# Reading side-chain replacements in a minibinder for a bacterial heme-binding protein

The target, a bacterial heme-binding protein: MKMQLKSFLSTAAAVFIGLTLVSGAQADGHIKNKRVLTLDLAKKIADGCEAHYAKQTDWRPLNIAVVDDGGNLKVFRRMDNSFLMSIDIALLKANTAAGLPFPTRMVGELAFGKDGQPGLVPGIADIPGVAAFPGGLPIMTSDGQHIGAIGVSGATGDQDEECAQAGIDAVKDML

The starting minibinder, 63 residues long: MQVRFVDAWENEDGNIVYRFQLEDDHGRPLAYLELEGEDLAHVDELADRFKAIAEEYGYKVVS

Predicted starting complex, target first:
Amino acid sequence: MKMQLKSFLSTAAAVFIGLTLVSGAQADGHIKNKRVLTLDLAKKIADGCEAHYAKQTDWRPLNIAVVDDGGNLKVFRRMDNSFLMSIDIALLKANTAAGLPFPTRMVGELAFGKDGQPGLVPGIADIPGVAAFPGGLPIMTSDGQHIGAIGVSGATGDQDEECAQAGIDAVKDML
Amino acid sequence: MQVRFVDAWENEDGNIVYRFQLEDDHGRPLAYLELEGEDLAHVDELADRFKAIAEEYGYKVVS
């Protein structure tokens, strides 16, 4: 049995992205309009995660990164005493969830499998810049447009993802 | 978000490749994912597993 991840030009997004560059031009779609994540909304999403964090006990300090659909950083919040590596991990989760775009938990399942099944794309975890564990979520408008992502790191993966989801939930009426 | 089967071919190694397109809810392409197997039965199994994972995470599988 052979499951191959097409390495992304040897990098992550290659398989998933090389794609749109090849076939992205459609006759009637040379220049397109899209909805974009504003700084104001990104701040509210980060505030939502922080408000959720404030209600928890025994969570370690977090880093919260909110990026637009191009992976451009809009908001970064580092709580005091967060461990050093969680800074870059929050950014990695946000960029992964913006670029694939998948929840980083799903990336982990694709890479490592679940319930005794092997991963479908084990090489995805080896791509530089890809996070294959929970704490990153895509941000979708209510009508399903992908506008960005949030990445959270510092606590457990489940807690990180819970905070990320709370951030999105806090703004669901504005999406 | 949604996933759509968009292409299949045999590569230089004789393996079968299925390509899925990831889309927003309006059908706009966001990314592609490719699954490769040594024969049709194998790649069909991988595709079924991928569709199930995608549905678990809230992606609609569309044709």

The site centres on a largely nonpolar patch of the target formed by Pro101, Phe102, Pro103, Met106 and Leu110. Around it lie the charged Glu109 and Lys114, a loop carrying Gln117, Pro118 and Leu120, and another running from Asp143 to His146. The binder meets this surface with a helix, its second and third strands, and several loops.

All structures and outcomes here are computed predictions, with no experiment behind them. Each round alters the best design so far, called the baseline, and is judged against it.

## p.Leu46Met

What is the predicted effect of p.Leu46Met on binding? Positive.

On the binder's helix, Leu46 rests against target Leu120, and methionine keeps that contact. The pose shifts, and binder Ile53 loses touch with Leu120. A longer, more flexible nonpolar chain may fit this spot more comfortably, though the contacts alone do not explain the gain. Met46 joins the baseline.

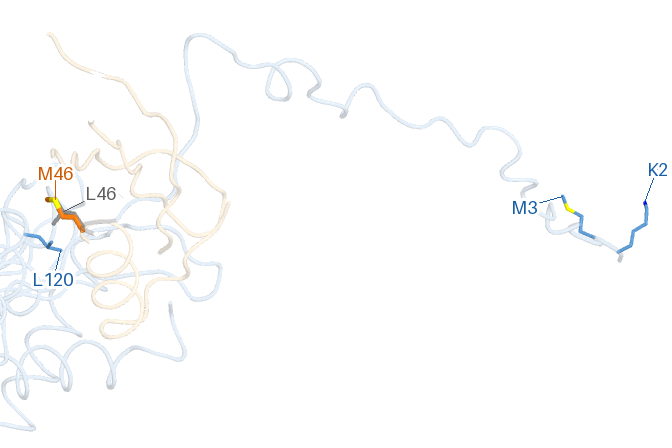
The p.Leu46Met site, with the old side chain in gray, the new in orange, and target Lys2, Met3 and Leu120 in blue. Each close-up shows one of several predicted models, with close polar atoms joined by dashes; the text counts only contacts that most of the models share.

## p.Glu56Arg

Is p.Glu56Arg worth synthesizing if the goal is tighter binding? Probably not; predicted binding is about the same.

Glu56, on the binder's helix, forms a salt bridge with target Lys114 but sits near the like-charged target Glu109. Arginine reverses the arrangement, pairing with Glu109 while approaching Lys114. Either way, attraction comes with repulsion, which plausibly makes this an even trade. Glu56 stays.

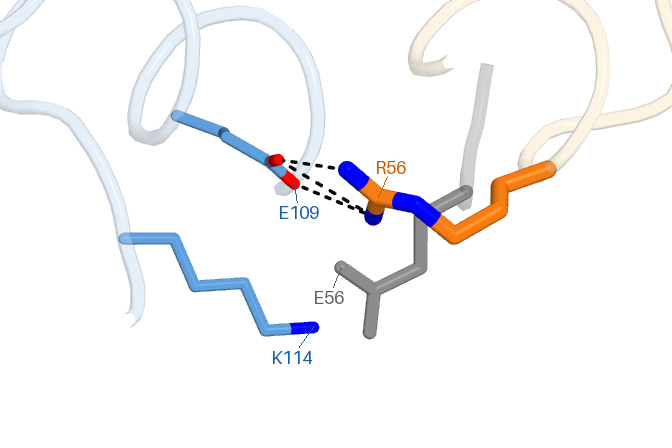
The p.Glu56Arg replacement beside target Glu109 and Lys114.

## p.Ala54Trp

Does p.Ala54Trp damage binding? It does, and severely, according to the prediction.

Ala54 on the binder's helix only grazes target Met106. With tryptophan there, the binder cannot be placed reliably. A light contact need not mean spare room, and the bulky indole probably crowds the interface. The baseline keeps alanine.

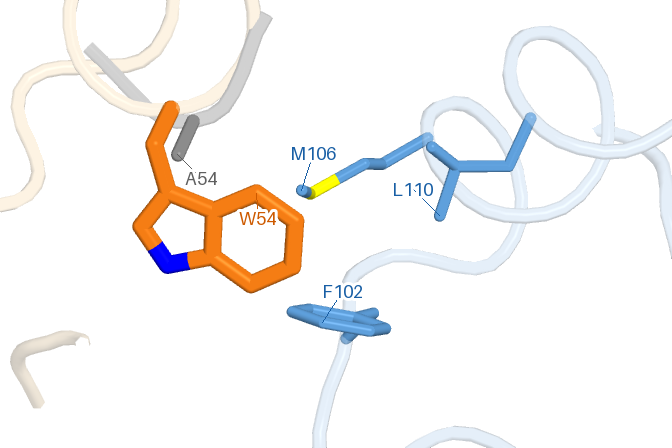
The p.Ala54Trp variant laid onto the baseline pose, with target Phe102, Met106 and Leu110.

## p.Tyr59Val

True or false: p.Tyr59Val favors binding? False; it is predicted to weaken it.

From a binder loop, Tyr59 hydrogen-bonds to the backbone of target Pro101 and lies against Phe102, Pro103 and Met106 beside it. The valine variant yields no dependable pose and is dropped. Valine has neither ring nor hydroxyl, so it likely gives up both kinds of interaction.

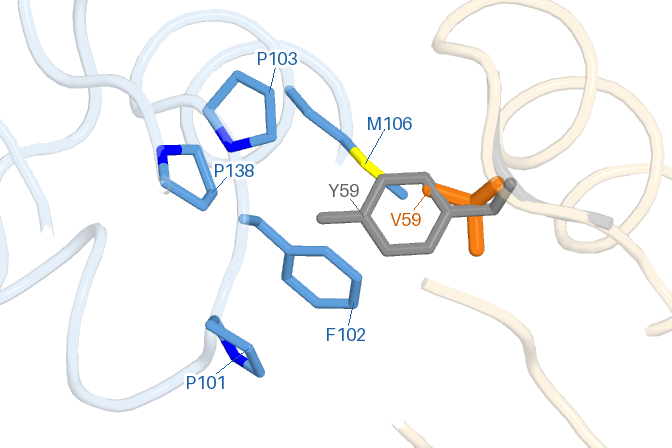
The p.Tyr59Val variant laid onto the baseline pose, near target Pro101, Phe102, Pro103 and Met106.

## p.Met46Ser

Does p.Met46Ser retain, exceed or fall short of the baseline's binding? It is predicted to fall short.

Serine on the binder's helix hardly reaches target Leu120, where methionine makes steady contact. As the pose shifts, binder Asp25 loses its backbone hydrogen bond to target Gly144, and binder Tyr59 leaves target Pro103. A sizeable nonpolar chain here seems to help seat the whole binder, and Met46 remains.

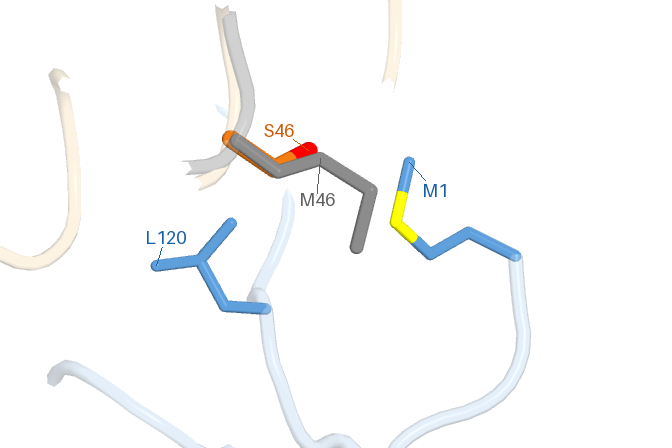
The p.Met46Ser site with target Met1 and Leu120, the old binder laid onto the new pose.

## p.Asp25Gln

Does the p.Asp25Gln variant hold the target more tightly? Seemingly not; its modelled grip loosens.

Asp25, in a binder loop, sits against target Gly144, and their backbones share a hydrogen bond. Glutamine touches target Asp143, Gly144 and Gln145, bonding to the Gln145 backbone instead. The pose moves: binder His26 loses its bond to the target Asp143 backbone, binder Met1 and Leu30 part from target Pro138 and Pro101 respectively, and binder Arg28 nears the like-charged target Lys32. These costs apparently outweigh the local gains, so Asp25 stays.

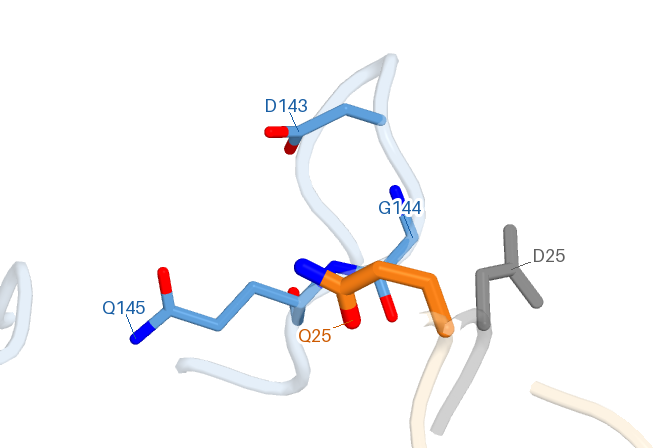
The p.Asp25Gln site with target Asp143, Gly144 and Gln145, the old binder laid onto the new pose.

## p.Leu35Ile and p.Arg49Phe

What effect do p.Leu35Ile and p.Arg49Phe together have on predicted binding? A strongly negative one.

Leu35, on the binder's third strand, only brushes target Val121. Arg49, on its helix, lies against target Gln117 and Leu120 and hydrogen-bonds to Gln117 and the Pro118 backbone. The variant has no trustworthy pose, and neither replacement is kept. Phenylalanine's inability to make those bonds is a likely cause, but the pair does not isolate it.

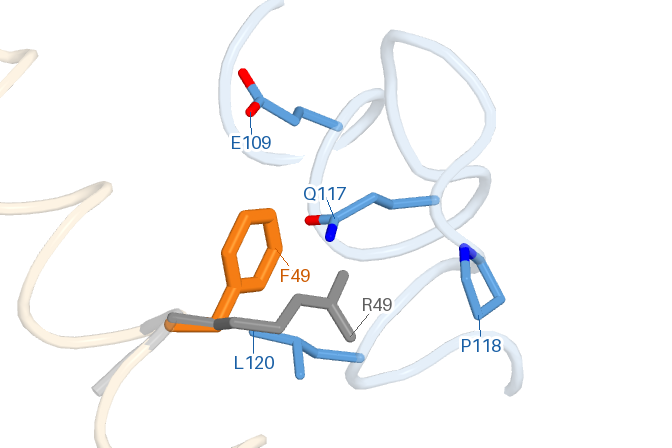
The p.Arg49Phe replacement laid onto the baseline pose, with target Gln117, Pro118 and Leu120.

## p.Leu30Val and p.Tyr59Ile

Would p.Leu30Val with p.Tyr59Ile be worth making? No, the variant is expected to bind far worse.

Both binder positions meet target Pro101, Leu30 by packing from the third strand and the loop residue Tyr59 through its hydrogen bond. No reliable complex emerges, and the baseline stands. The shorter, beta-branched side chains may fail to reach this patch, though their separate shares are unknown.

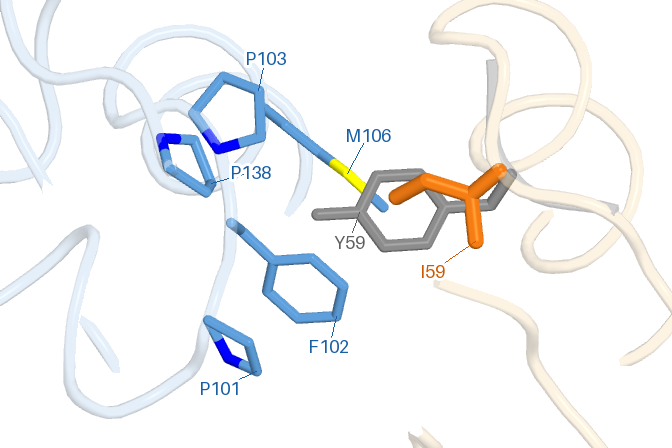
The p.Tyr59Ile replacement laid onto the baseline pose, with target Pro101, Phe102, Pro103 and Met106.

## p.Leu33Arg and p.Arg49His

Does combining p.Leu33Arg with p.Arg49His harm binding? It does; predicted binding suffers badly.

Leu33, on the binder's third strand, lightly touches target Leu110 and Val121, so arginine would bring a charge into greasy surroundings. On the helix, histidine may be too short to reproduce Arg49's bonds to target Gln117 and Pro118. Either could explain why the variant's placement is uncertain. Both are discarded.

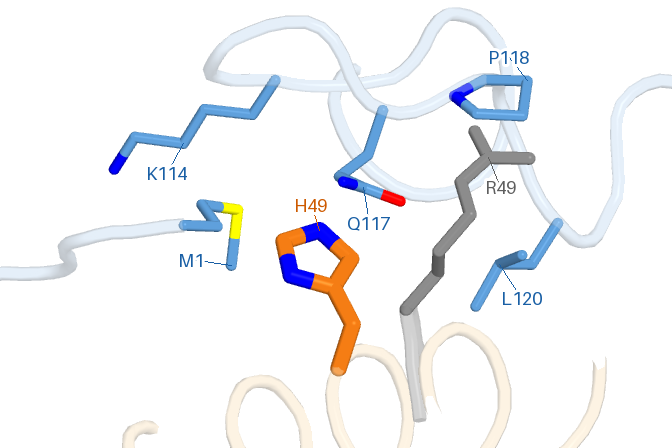
The p.Arg49His replacement near target Lys114, Gln117, Pro118 and Leu120.

## p.Phe50Ile

Is it true that p.Phe50Ile favors binding? No; the prediction strongly disfavors it.

Phe50 extends from the binder's helix to target Phe102 and Leu110. With isoleucine, no convincing pose is found. Since both residues are hydrophobic, the ring's reach and flat shape are probably what matter. Phe50 stays.

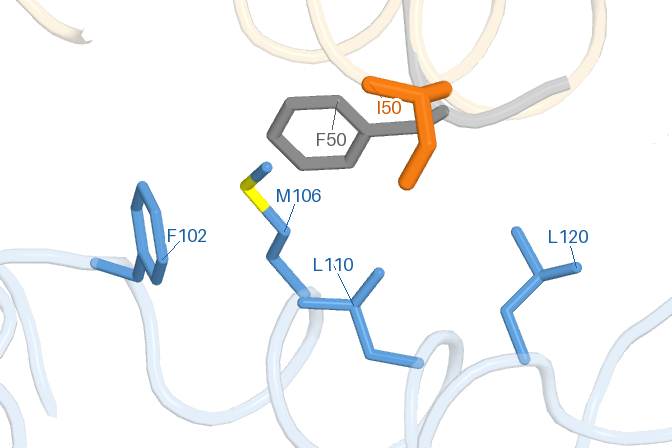
The p.Phe50Ile replacement among target Phe102, Met106, Leu110 and Leu120.

## p.Asp25Phe

Does p.Asp25Phe match, beat or trail the baseline? It trails in predicted binding.

Phenylalanine in this binder loop leans on target Asp143, and the backbone bond to Gly144 disappears. The shifted pose also costs binder His26 its bond to the Asp143 backbone and binder Met1 its contact with target Pro138. Glutamine incurs these losses too, suggesting that aspartate supports a loop shape suited to backbone pairing. Asp25 is retained.

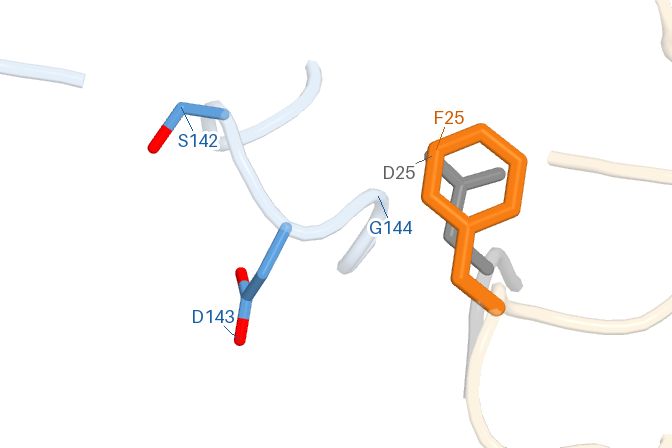
The p.Asp25Phe site with target Ser142, Asp143 and Gly144, the old binder laid onto the new pose.

## p.Ala54Phe and p.Glu56Ser

Do p.Ala54Phe and p.Glu56Ser tighten the binder's hold? Apparently not; the computed grip weakens.

On the binder's helix, phenylalanine adds bulk near target Met106, while serine removes the charge that attracts target Lys114 and repels Glu109. The pose is too uncertain to read. Crowding would agree with the tryptophan result, but the serine may also contribute. Neither is carried forward.

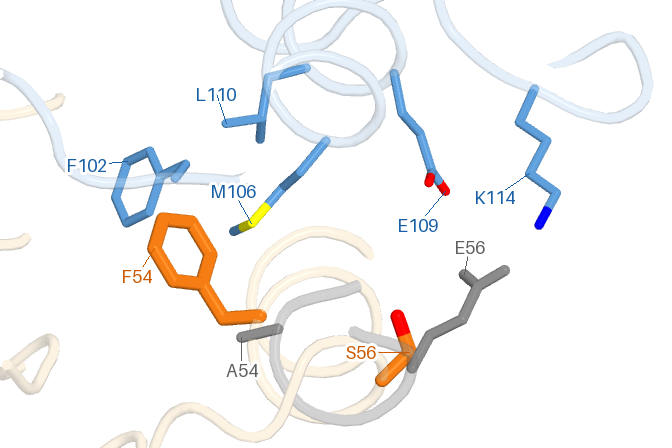
The p.Ala54Phe and p.Glu56Ser replacements with target Phe102, Met106, Glu109 and Lys114.

## p.Ala31Ser and p.Glu34Asp

What is the predicted effect of p.Ala31Ser with p.Glu34Asp? Strongly positive.

Both lie on the binder's third strand. Ala31 merely skims target Leu100, whereas serine hydrogen-bonds to its backbone. Glu34 has no steady partner in the baseline, and aspartate just brushes target Val121. The new bond is the more tempting explanation, since a small hydroxyl can satisfy a backbone group with little added bulk, but neither replacement is tested alone. Both enter the baseline.

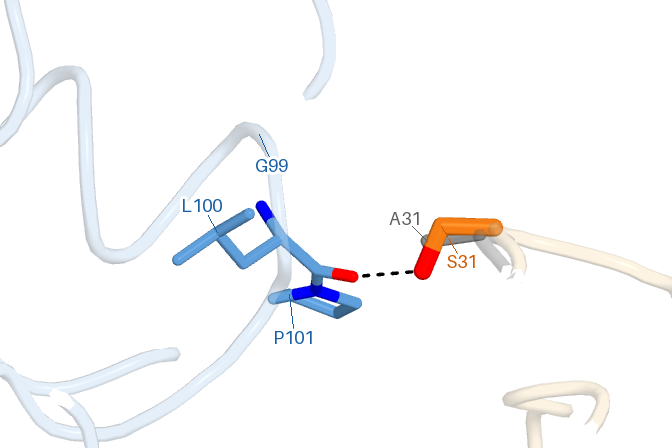
The p.Ala31Ser site with target Gly99, Leu100 and Pro101, the old binder laid onto the new pose.

## p.Ala54Leu and p.Tyr59Phe

Is p.Ala54Leu with p.Tyr59Phe worth synthesizing for tighter binding? No, it is predicted to bind much worse.

Leucine on the binder's helix presses on target Met106. Phenylalanine in the loop touches target Phe102, Pro103 and Met106 but lacks tyrosine's bond to Pro101. The pose shifts, separating binder Phe50 from target Phe102 and binder Ile53 from target Leu110, and breaking binder Asp25's bond to target Gly144. Added bulk, the missing hydroxyl or both may unseat the binder, and the pair is dropped.

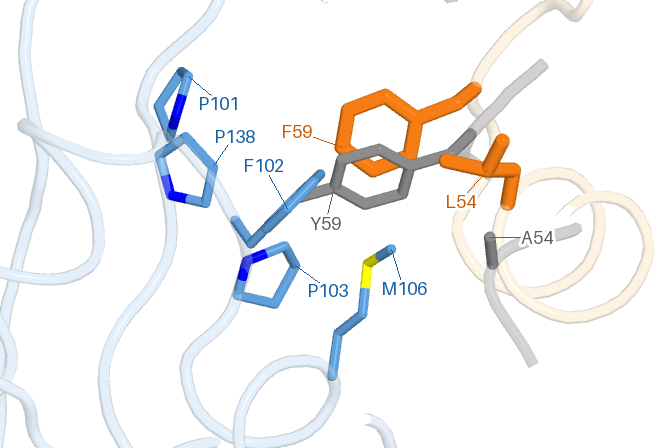
The p.Ala54Leu and p.Tyr59Phe replacements with target Pro101, Phe102, Pro103 and Met106.

## p.Leu40Glu

Does p.Leu40Glu damage binding? It doesn't; predicted binding holds about steady.

Neither leucine nor glutamate at this position on the binder's helix makes lasting contact with the target, which probably explains why so different a side chain is tolerated. With no gain, Leu40 stays.

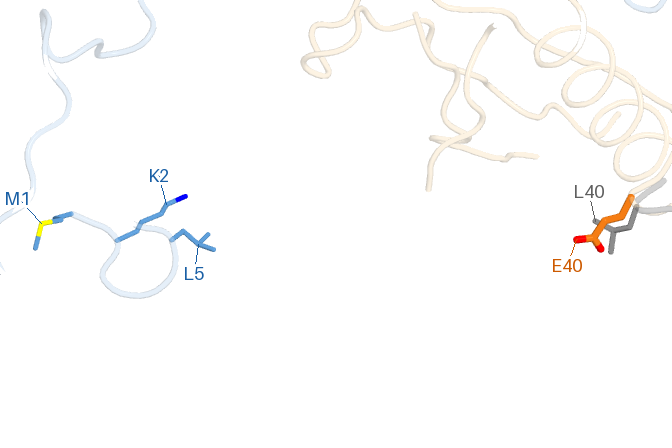
The p.Leu40Glu replacement with target Met1, Lys2 and Leu5.

## p.Arg49Gly and p.Phe50Ser

True or false: p.Arg49Gly with p.Phe50Ser favors binding? False; computed binding drops sharply.

The binder's helix loses the arginine that reaches target Gln117, Pro118 and Leu120, along with the ring that meets target Phe102 and Leu110. No credible pose remains. Lost contacts are the likely cause, and glycine may also loosen the helix. The baseline keeps both original residues.

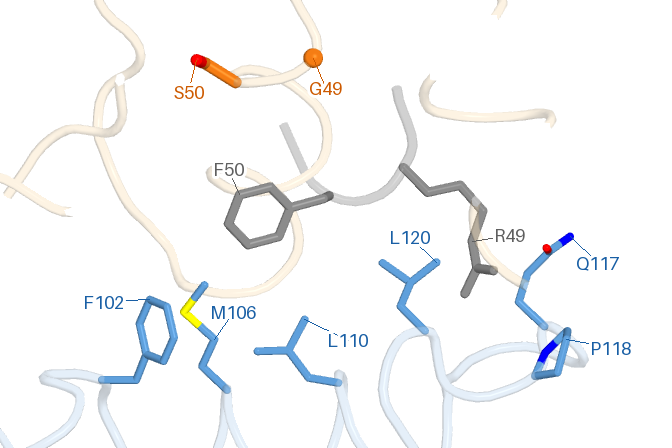
The p.Arg49Gly and p.Phe50Ser variant laid onto the baseline pose, with target Phe102, Leu110, Gln117, Pro118 and Leu120.

## p.Arg49Glu

Does p.Arg49Glu retain, exceed or fall short of the baseline's predicted binding? It falls short.

Glutamate on the binder's helix still rests on target Leu120 but loses the Gln117 contact and the Pro118 backbone bond. Unlike arginine, a carboxylate cannot donate a hydrogen bond to a carbonyl. A new contact between binder Leu30 and target His146 apparently does not compensate, so Arg49 stays.

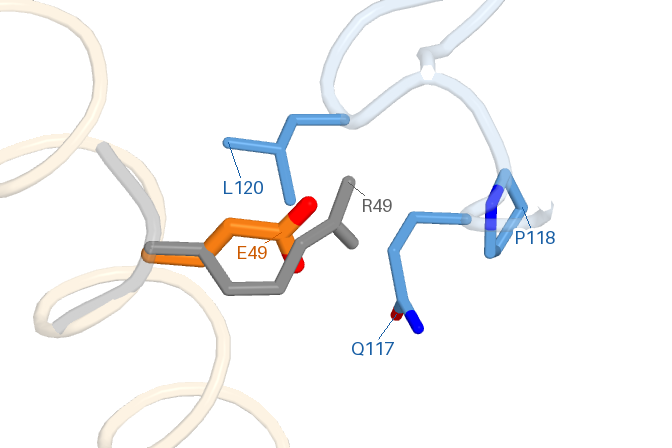
The p.Arg49Glu replacement beside target Gln117, Pro118 and Leu120.

## p.Leu22Ile

Does the p.Leu22Ile variant hold the target more tightly? Seemingly yes; its predicted grip improves.

Leu22, on the binder's second strand, touches target Phe102, while isoleucine reaches Pro101 as well. The pose adjusts, and binder Met1 gains contact with target His146. Moving the branch closer to the backbone seems to improve the fit without adding volume. Ile22 is kept.

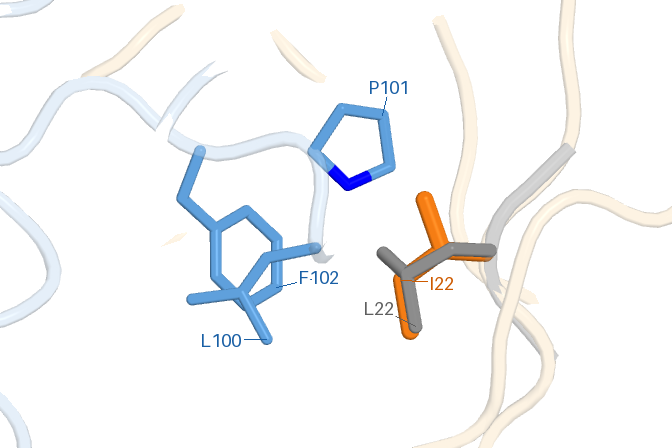
The p.Leu22Ile replacement with target Leu100, Pro101 and Phe102.

## What this target wants from a binder

The best design combines p.Leu22Ile, p.Ala31Ser, p.Glu34Asp and p.Leu46Met. Its interface is confidently modelled, and its predicted binding is far better than the start's.

Its sequence: MQVRFVDAWENEDGNIVYRFQIEDDHGRPLSYLDLEGEDLAHVDEMADRFKAIAEEYGYKVVS

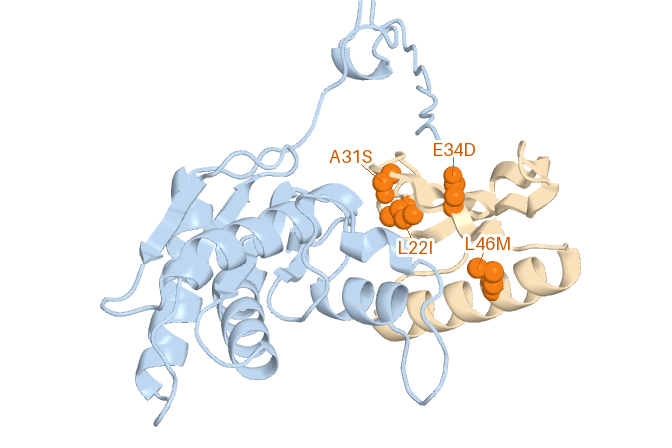
The whole final complex, with the target in pale blue, the binder in pale orange, and side chains that differ from the start as orange spheres.

The predictions favor closely fitted nonpolar side chains over the target patch from Pro101 to Leu110: isoleucine at binder position 22, phenylalanine at 50 and tyrosine at 59. Binder Ile53 and Tyr57 also cover this patch, though neither is varied. Against target Leu120, methionine at binder position 46 does better than leucine or serine.

They also favor hydrogen bonds to the target's backbone, from binder Arg49 to Pro118, Tyr59 to Pro101, and the Asp25 backbone to Gly144. Binder Ser31 adds a bond to target Leu100, although its benefit is seen only together with Asp34.

They disfavor bulk at binder position 54, loss of the ring at 50 or 59, and the tested departures from Asp25 and Arg49. Reversing the charge at 56 or adding one at 40 brings no predicted gain.